# Antibody Fv variants against a Pseudochrobactrum DUF5666 protein

The starting design is an antibody Fv modelled against a DUF5666 domain-containing protein from Pseudochrobactrum. Nothing here has been made or assayed; all structures and binding effects are computed.

Target sequence: MFSSTGFTQTAESDYQGPVVTSCKTIGTLAAEWDKTSEQWPEITLQAKVKAVHEANPIAVTELCPNQRLQVICLEYDNSALKAGDHVEVSGMLTNSFKGGVVIDPCSTRLQQD

Starting design: VH: QVQLVQSGAEVKKPGASVKVSCKASGYQFTRYAINWMRQAPGQGLEWMGWIIASNGRTKYADKFQGRVTFTLDTSISTAYMELSRLRSDDTAVYYCARAGRLESWGLAYWGQGTLVTVSS VL: DVVMTQSPLSLPVTLGQPASISCRSSQSLLNMVGNSALHWYLQKPGQSPQLLILKASNRFSGVPDRFSGSGSGTDFTLKISRVEAEDVGVYYCMQPLQLPFTFGQGTKLEIK

The two are predicted to dock like this:
Amino acid sequence: MFSSTGFTQTAESDYQGPVVTSCKTIGTLAAEWDKTSEQWPEITLQAKVKAVHEANPIAVTELCPNQRLQVICLEYDNSALKAGDHVEVSGMLTNSFKGGVVIDPCSTRLQQD
Amino acid sequence: QVQLVQSGAEVKKPGASVKVSCKASGYQFTRYAINWMRQAPGQGLEWMGWIIASNGRTKYADKFQGRVTFTLDTSISTAYMELSRLRSDDTAVYYCARAGRLESWGLAYWGQGTLVTVSS
Amino acid sequence: DVVMTQSPLSLPVTLGQPASISCRSSQSLLNMVGNSALHWYLQKPGQSPQLLILKASNRFSGVPDRFSGSGSGTDFTLKISRVEAEDVGVYYCMQPLQLPFTFGQGTKLEIK
């Protein structure tokens, strides 16, 4: 199987879909994945919104209020969200930094249970 | 595979409007924004704005505010850019683009471009 | 608006030799998570732009390792270690830190 550039896409053939994770486990997942792979995983999790910020140009949604680790969702629009909301989160876990992880691109879906 | 396919070239007179389509395939259309850029002949790239596919909200570069409108038809995974009150300096190739999987604004997937010629 | 300034604007290069392109921004491109929000694109003749480098230094999938990016803050460099014929085109730096997104003027690389 070849891409339009003529390169084999072996990493895509090994891809097993989004990894289900949680506020408790996302940091471990990020740390382990960073050491073993050239590609960051697509993830999904259920989370509570910690804070919402509008940074030009992208919206910043902080997740997982009861964790010391910052979990940052970089999304196009968080105008419907507020702290305390429950969201389903989908995106690419694309970076870690001291004290946090980043989901980018990220989307949230408000859960009104 | 992610693909963005744009409508064909257009020739317009000054004062008219043009509507360019961008049909997306190979991904969940509502998870990403569609960005619009243009490039005048022999010139550089210029960002025009974006539309968020999940909710239709837009951001326009100030230069185009009031003349450009982005819309969607999510049932056919298609974004549209309409530019009104065309002038000869609106002659350009217009592009739609979407970000890659591993970065928020690294525009990895581009349409083939649509030449709009405005002749006086 | 963040002004992106490239140099040189025209870059004739002998096949097989290195090339270097500078991009400067009018303000820091460091984002809140510590990454430099600076991307590089190549537009080959008659084609749409293609993404080369993300976040100053990360090659996009499928980009040959002769391309490398460096720099942070306001000063950035794209290097090609050994120019090939397929590298001909216009190179753009771009910042997505602030709206409007802005591109450099472009650097046209040609084989002399």

HC and LC mark the binder's heavy and light chains, each numbered sequentially rather than by an antibody scheme.

The Fv sits across several target strands and neighbouring loops. HC Ala33 and HC Ile52 rest against target Tyr76, while HC Asn55 and HC Arg57 engage the adjacent Asp77. HC Arg31 forms a salt bridge with target Glu42, and CDR-H3 hydrogen-bonds to target Asp104. The light chain adds mostly nonpolar contacts, including target Pro57, Val60, Phe97 and Val102. This design is the first lead, and each mutant is compared with the current lead.

## 1. HC Asn55Tyr

Predicted affinity for HC Asn55Tyr: compromised. In the current lead, this CDR-H2 asparagine hydrogen-bonds to Asp77 in a target loop. The mutant has no reliable pose, so its contacts are unknown. Tyrosine can also donate a hydrogen bond, but its hydroxyl probably reaches too far to replace the short amide.

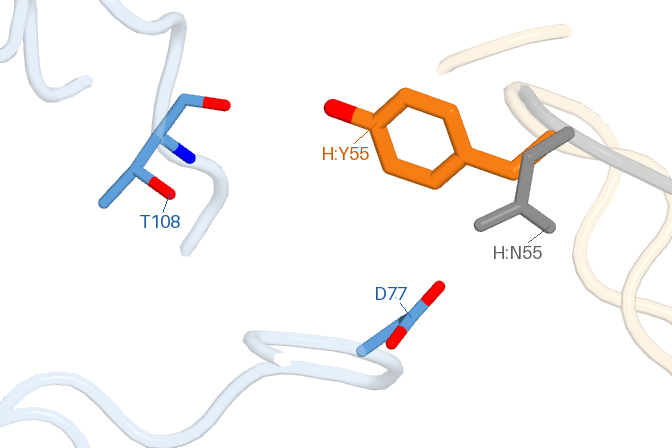
HC Asn55Tyr is overlaid on the lead's pose, with the old side chain in gray, the new one in orange, and target Asp77 and Thr108 in blue. Each close-up shows one of several predicted models, with close polar atoms joined by dashes; a bond that most other predictions lack is treated as absent in the text.

## 2. LC Phe101Leu

Under LC Phe101Leu, the interface is expected to become neither stronger nor weaker. The CDR-L3 phenylalanine touches target Pro57, whereas leucine finds no consistent partner. Elsewhere, HC Leu102 gains contact with target Met92, and HC Tyr32 loses target Pro105. These shifts may offset one another. The current lead keeps phenylalanine.

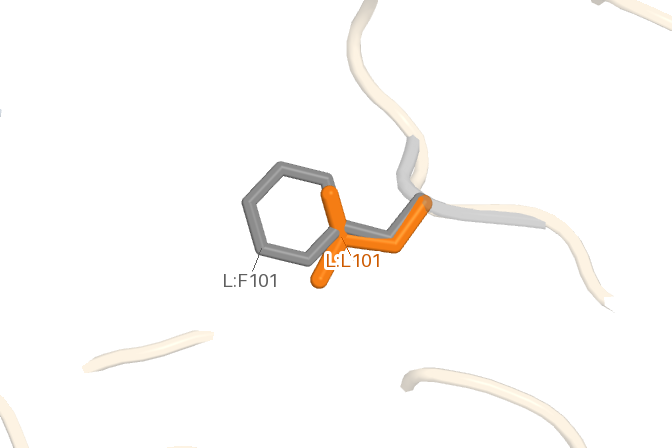
LC Phe101Leu is shown with the old binder laid onto the new pose and no target residue near enough to draw.

## 3. HC Tyr32Arg

The HC Tyr32Arg change is predicted to hurt binding. The CDR-H1 tyrosine lies against Pro105 in a target strand, and with arginine the complex cannot be placed with confidence. Aromatic faces pair well with proline rings, an arrangement that a flexible, charged side chain likely reproduces poorly.

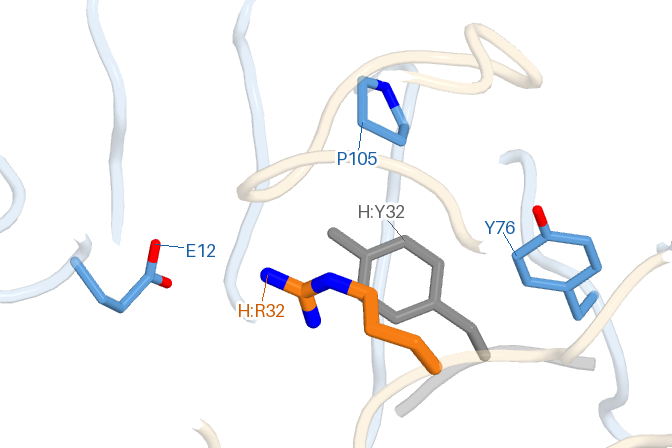
HC Tyr32Arg is shown with target Glu12, Tyr76 and Pro105.

## 4. HC Ala33Ile

Modelled affinity for HC Ala33Ile: compromised. The methyl group of this CDR-H1 alanine meets target Tyr76, while the isoleucine mutant yields no dependable binding geometry. With HC Ile52 and HC Trp105 also gathered around that tyrosine, there may be little room for a branched side chain.

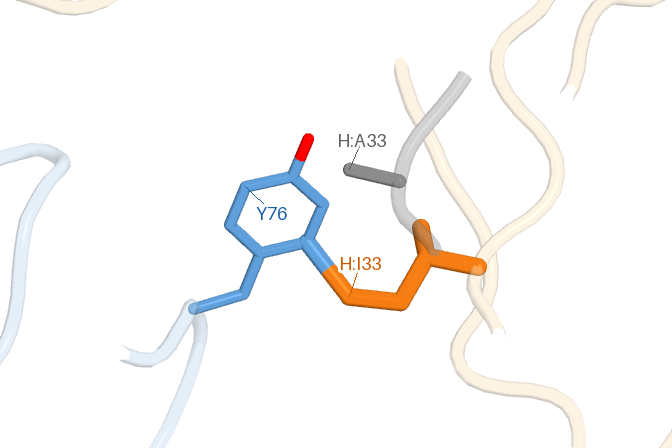
HC Ala33Ile appears beside target Tyr76.

## 5. HC Asn55Glu

Under HC Asn55Glu, the computed interface becomes weaker. Asparagine's hydrogen bond to target Asp77 relies on a donor that glutamate lacks, and the mutant's placement is uncertain. Repulsion between the carboxylates is plausible. Taken with the tyrosine result, this suggests that the position prefers a compact, neutral donor.

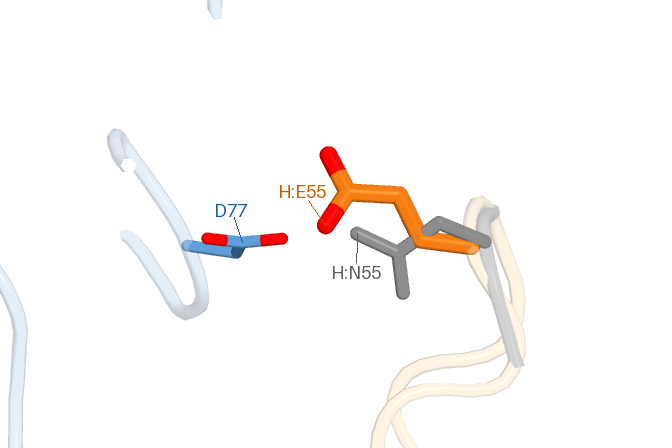
HC Asn55Glu is superimposed on the lead's pose beside target Asp77.

## 6. HC Ala33Phe

The HC Ala33Phe change hurts predicted binding. A phenyl ring could in principle stack on target Tyr76, which alanine touches, but no convincing pose emerges. Both branched and aromatic replacements fare worse, pointing to size as the likely limit. Alanine stays.

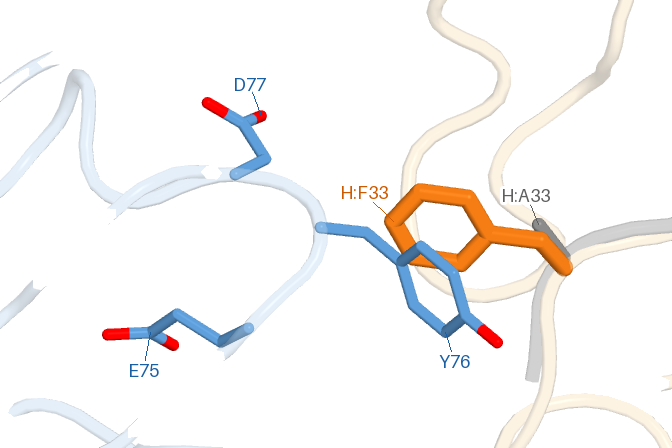
HC Ala33Phe is laid onto the lead's pose with target Glu75, Tyr76 and Asp77.

## 7. LC Val33Asn

Expected affinity for LC Val33Asn: compromised. This CDR-L1 valine nestles against Phe97 and Val102 on the target's strands. The asparagine mutant cannot be positioned reliably. The two side chains are similar in size, so the likelier cost is placing a polar amide against a hydrophobic surface.

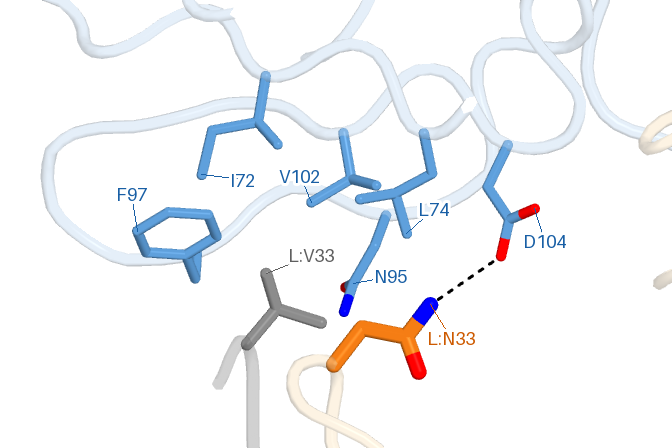
LC Val33Asn is drawn with target Ile72, Leu74, Asn95, Phe97, Val102 and Asp104.

## 8. HC Arg57Lys

Under HC Arg57Lys, the interface is predicted to become stronger. Lysine preserves what arginine does in CDR-H2: it lies against target Asp77, forms a salt bridge with it and hydrogen-bonds to target Ser79.

The pose shifts, however. HC Arg31 now touches target Ser90 and hydrogen-bonds to its backbone and side chain, while HC Trp105 loses target Ile58. The benefit may come from this reseating, with the shorter lysine holding the same charge pair. HC Lys57 is carried forward.

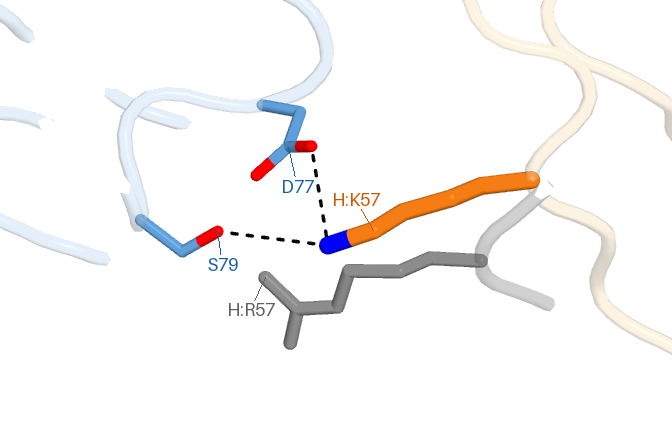
HC Arg57Lys is shown with target Asp77 and Ser79.

## 9. LC Val33Phe

The LC Val33Phe change greatly helps modelled binding. In the current lead's shifted pose, valine no longer makes a persistent target contact. Phenylalanine reaches target Ile58 and Leu74, and neighbouring LC Met32 regains its contact with target Val60. The larger ring seems to span a gap to this hydrophobic patch, consistent with the poor showing of small, polar asparagine. LC Phe33 joins the current lead.

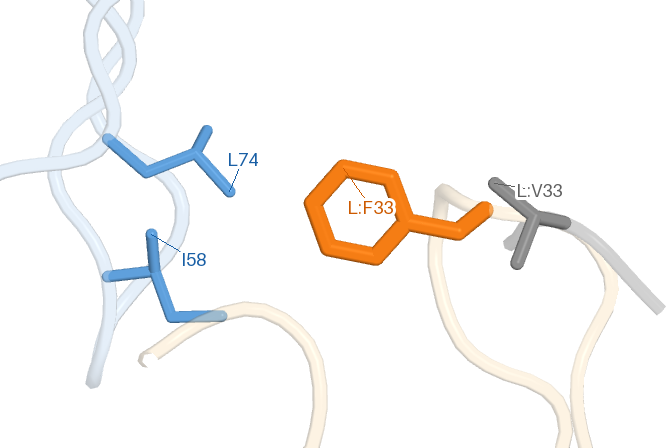
LC Val33Phe appears with target Ile58 and Leu74.

## 10. LC Phe33Ile

Computed affinity for LC Phe33Ile: compromised. Isoleucine gives up the ring's contacts with target Ile58 and Leu74 without forming lasting replacements, and LC Met32 loses target Val60. Hydrophobicity alone appears insufficient: like valine, isoleucine probably lacks the reach and broad face of phenylalanine, which is retained.

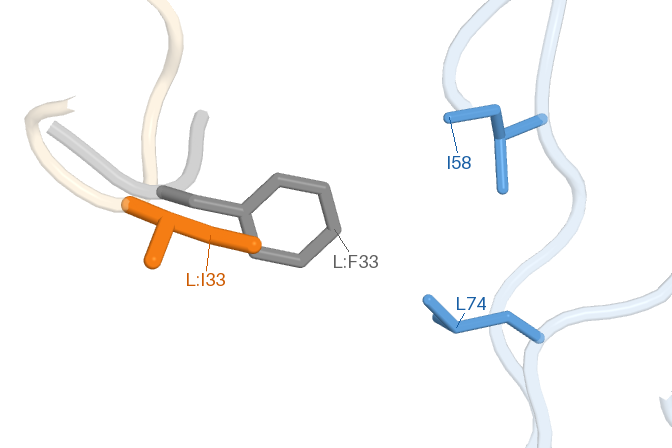
LC Phe33Ile is drawn alongside target Ile58 and Leu74.

## 11. HC Leu102Phe

Under HC Leu102Phe, the modelled interface becomes weaker. In the current lead, this CDR-H3 leucine lies along target Leu74, Glu75 and Tyr76 and makes a backbone hydrogen bond to target Asp104. Phenylalanine keeps these and adds packing against target Ile58, Asp104 and Pro105, but LC Phe33 loses target Ile58. The two rings may compete for space, so broader contact at one position need not improve the whole interface. Leucine stays.

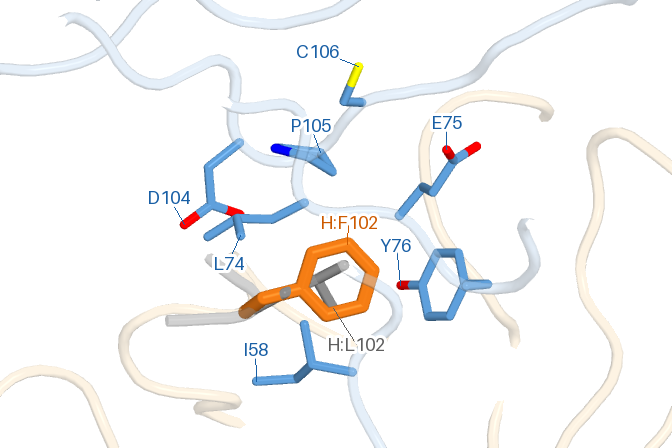
HC Leu102Phe is shown among target Ile58, Leu74, Glu75, Tyr76, Asp104 and Pro105.

## 12. HC Trp105Pro

The HC Trp105Pro change is expected to help binding. In the current lead, the CDR-H3 tryptophan covers target Pro57, Ile58 and Tyr76, of which proline keeps only Ile58. Meanwhile, HC Trp50 gains target Tyr76 and LC Phe33 gains target Val102. HC Arg31 loses its packing against target Ser90 and Gly91, along with its hydrogen bond to the Ser90 backbone.

Removing the bulky indole may let other aromatic residues settle closer, and proline may stiffen the loop, though the contacts cannot establish either cause. HC Pro105 is carried forward.

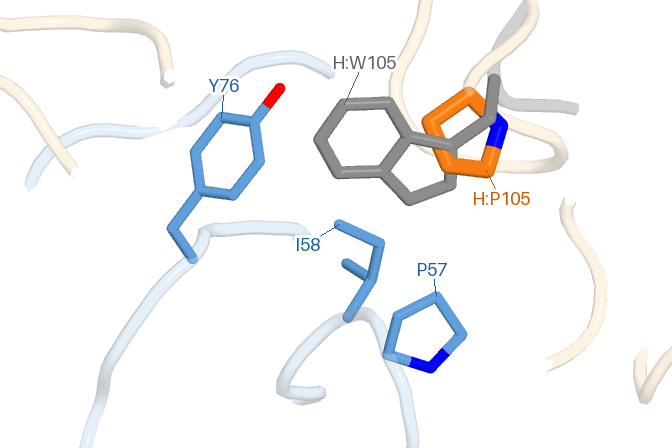
HC Trp105Pro appears with target Pro57, Ile58 and Tyr76.

## 13. HC Arg101Gln

Predicted affinity for HC Arg101Gln: essentially unaltered. This CDR-H3 arginine leans on target Asp104 and hydrogen-bonds to its backbone. Glutamine keeps the packing but drops the bond, suggesting that neither that bond nor the positive charge brings much net benefit. The current lead is unchanged.

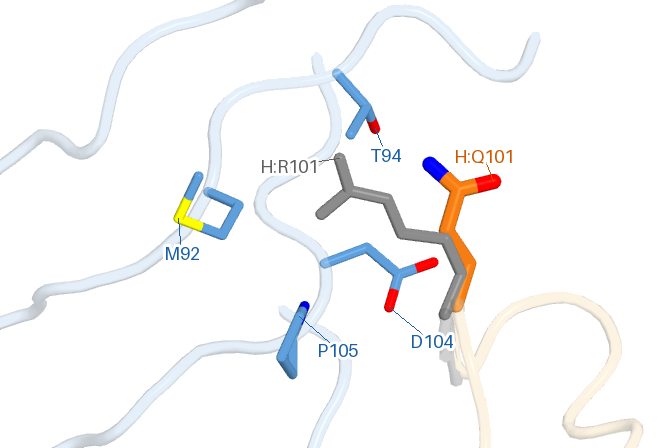
HC Arg101Gln is drawn with target Met92, Thr94, Asp104 and Pro105.

## 14. HC Arg101Tyr

Under HC Arg101Tyr, the computed interface stays about as strong. Tyrosine also gives up the hydrogen bond to the backbone of target Asp104, while still touching that residue and reaching target Thr94. Charged, amide and aromatic side chains rank alike, so the position appears tolerant. Arginine remains.

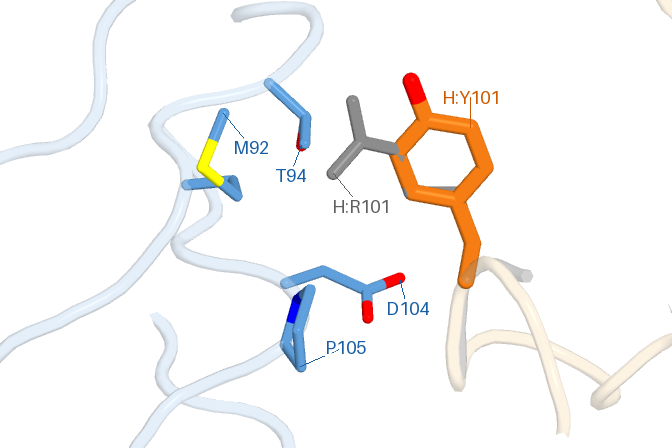
HC Arg101Tyr is shown near target Met92, Thr94, Asp104 and Pro105.

## The best design

The best design is mutant 12, which combines HC Arg57Lys, LC Val33Phe and HC Trp105Pro. Its predicted binding is far better than the starting design's, and its interface is modelled with confidence.

Final design: VH: QVQLVQSGAEVKKPGASVKVSCKASGYQFTRYAINWMRQAPGQGLEWMGWIIASNGKTKYADKFQGRVTFTLDTSISTAYMELSRLRSDDTAVYYCARAGRLESPGLAYWGQGTLVTVSS VL: DVVMTQSPLSLPVTLGQPASISCRSSQSLLNMFGNSALHWYLQKPGQSPQLLILKASNRFSGVPDRFSGSGSGTDFTLKISRVEAEDVGVYYCMQPLQLPFTFGQGTKLEIK

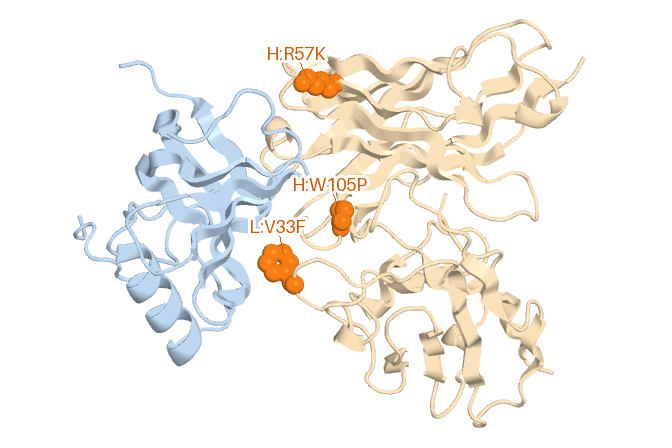
The whole final complex shows the target in pale blue and the binder in pale orange, with side chains that differ from the start as orange spheres.

## What this target wants from a binder

The predictions favor well-fitted hydrophobic coverage. A large aromatic residue suits LC position 33, where phenylalanine meets target Leu74, Phe97 and Val102. In CDR-H3, less bulk is preferred: HC Leu102 and HC Pro105 both touch target Ile58 and outrank the aromatic alternatives. Target Tyr76 is best met by a small residue at HC position 33, supported by HC Trp50 and HC Ile52, while target Pro105 suits the ring of HC Tyr32.

Around target Asp77 and Ser79, the models favor a short hydrogen-bond donor, HC Asn55, with a positive partner, HC Lys57. HC Arg31 pairs with target Glu42 and the CDR-H3 backbone bonds to target Asp104, although no mutant isolates these contributions. HC position 101 and LC position 101 tolerate the replacements tried.

The predictions argue against bulk at HC positions 33 and 102, an acidic or large side chain at HC position 55, arginine at HC position 32, and polar or shorter side chains at LC position 33.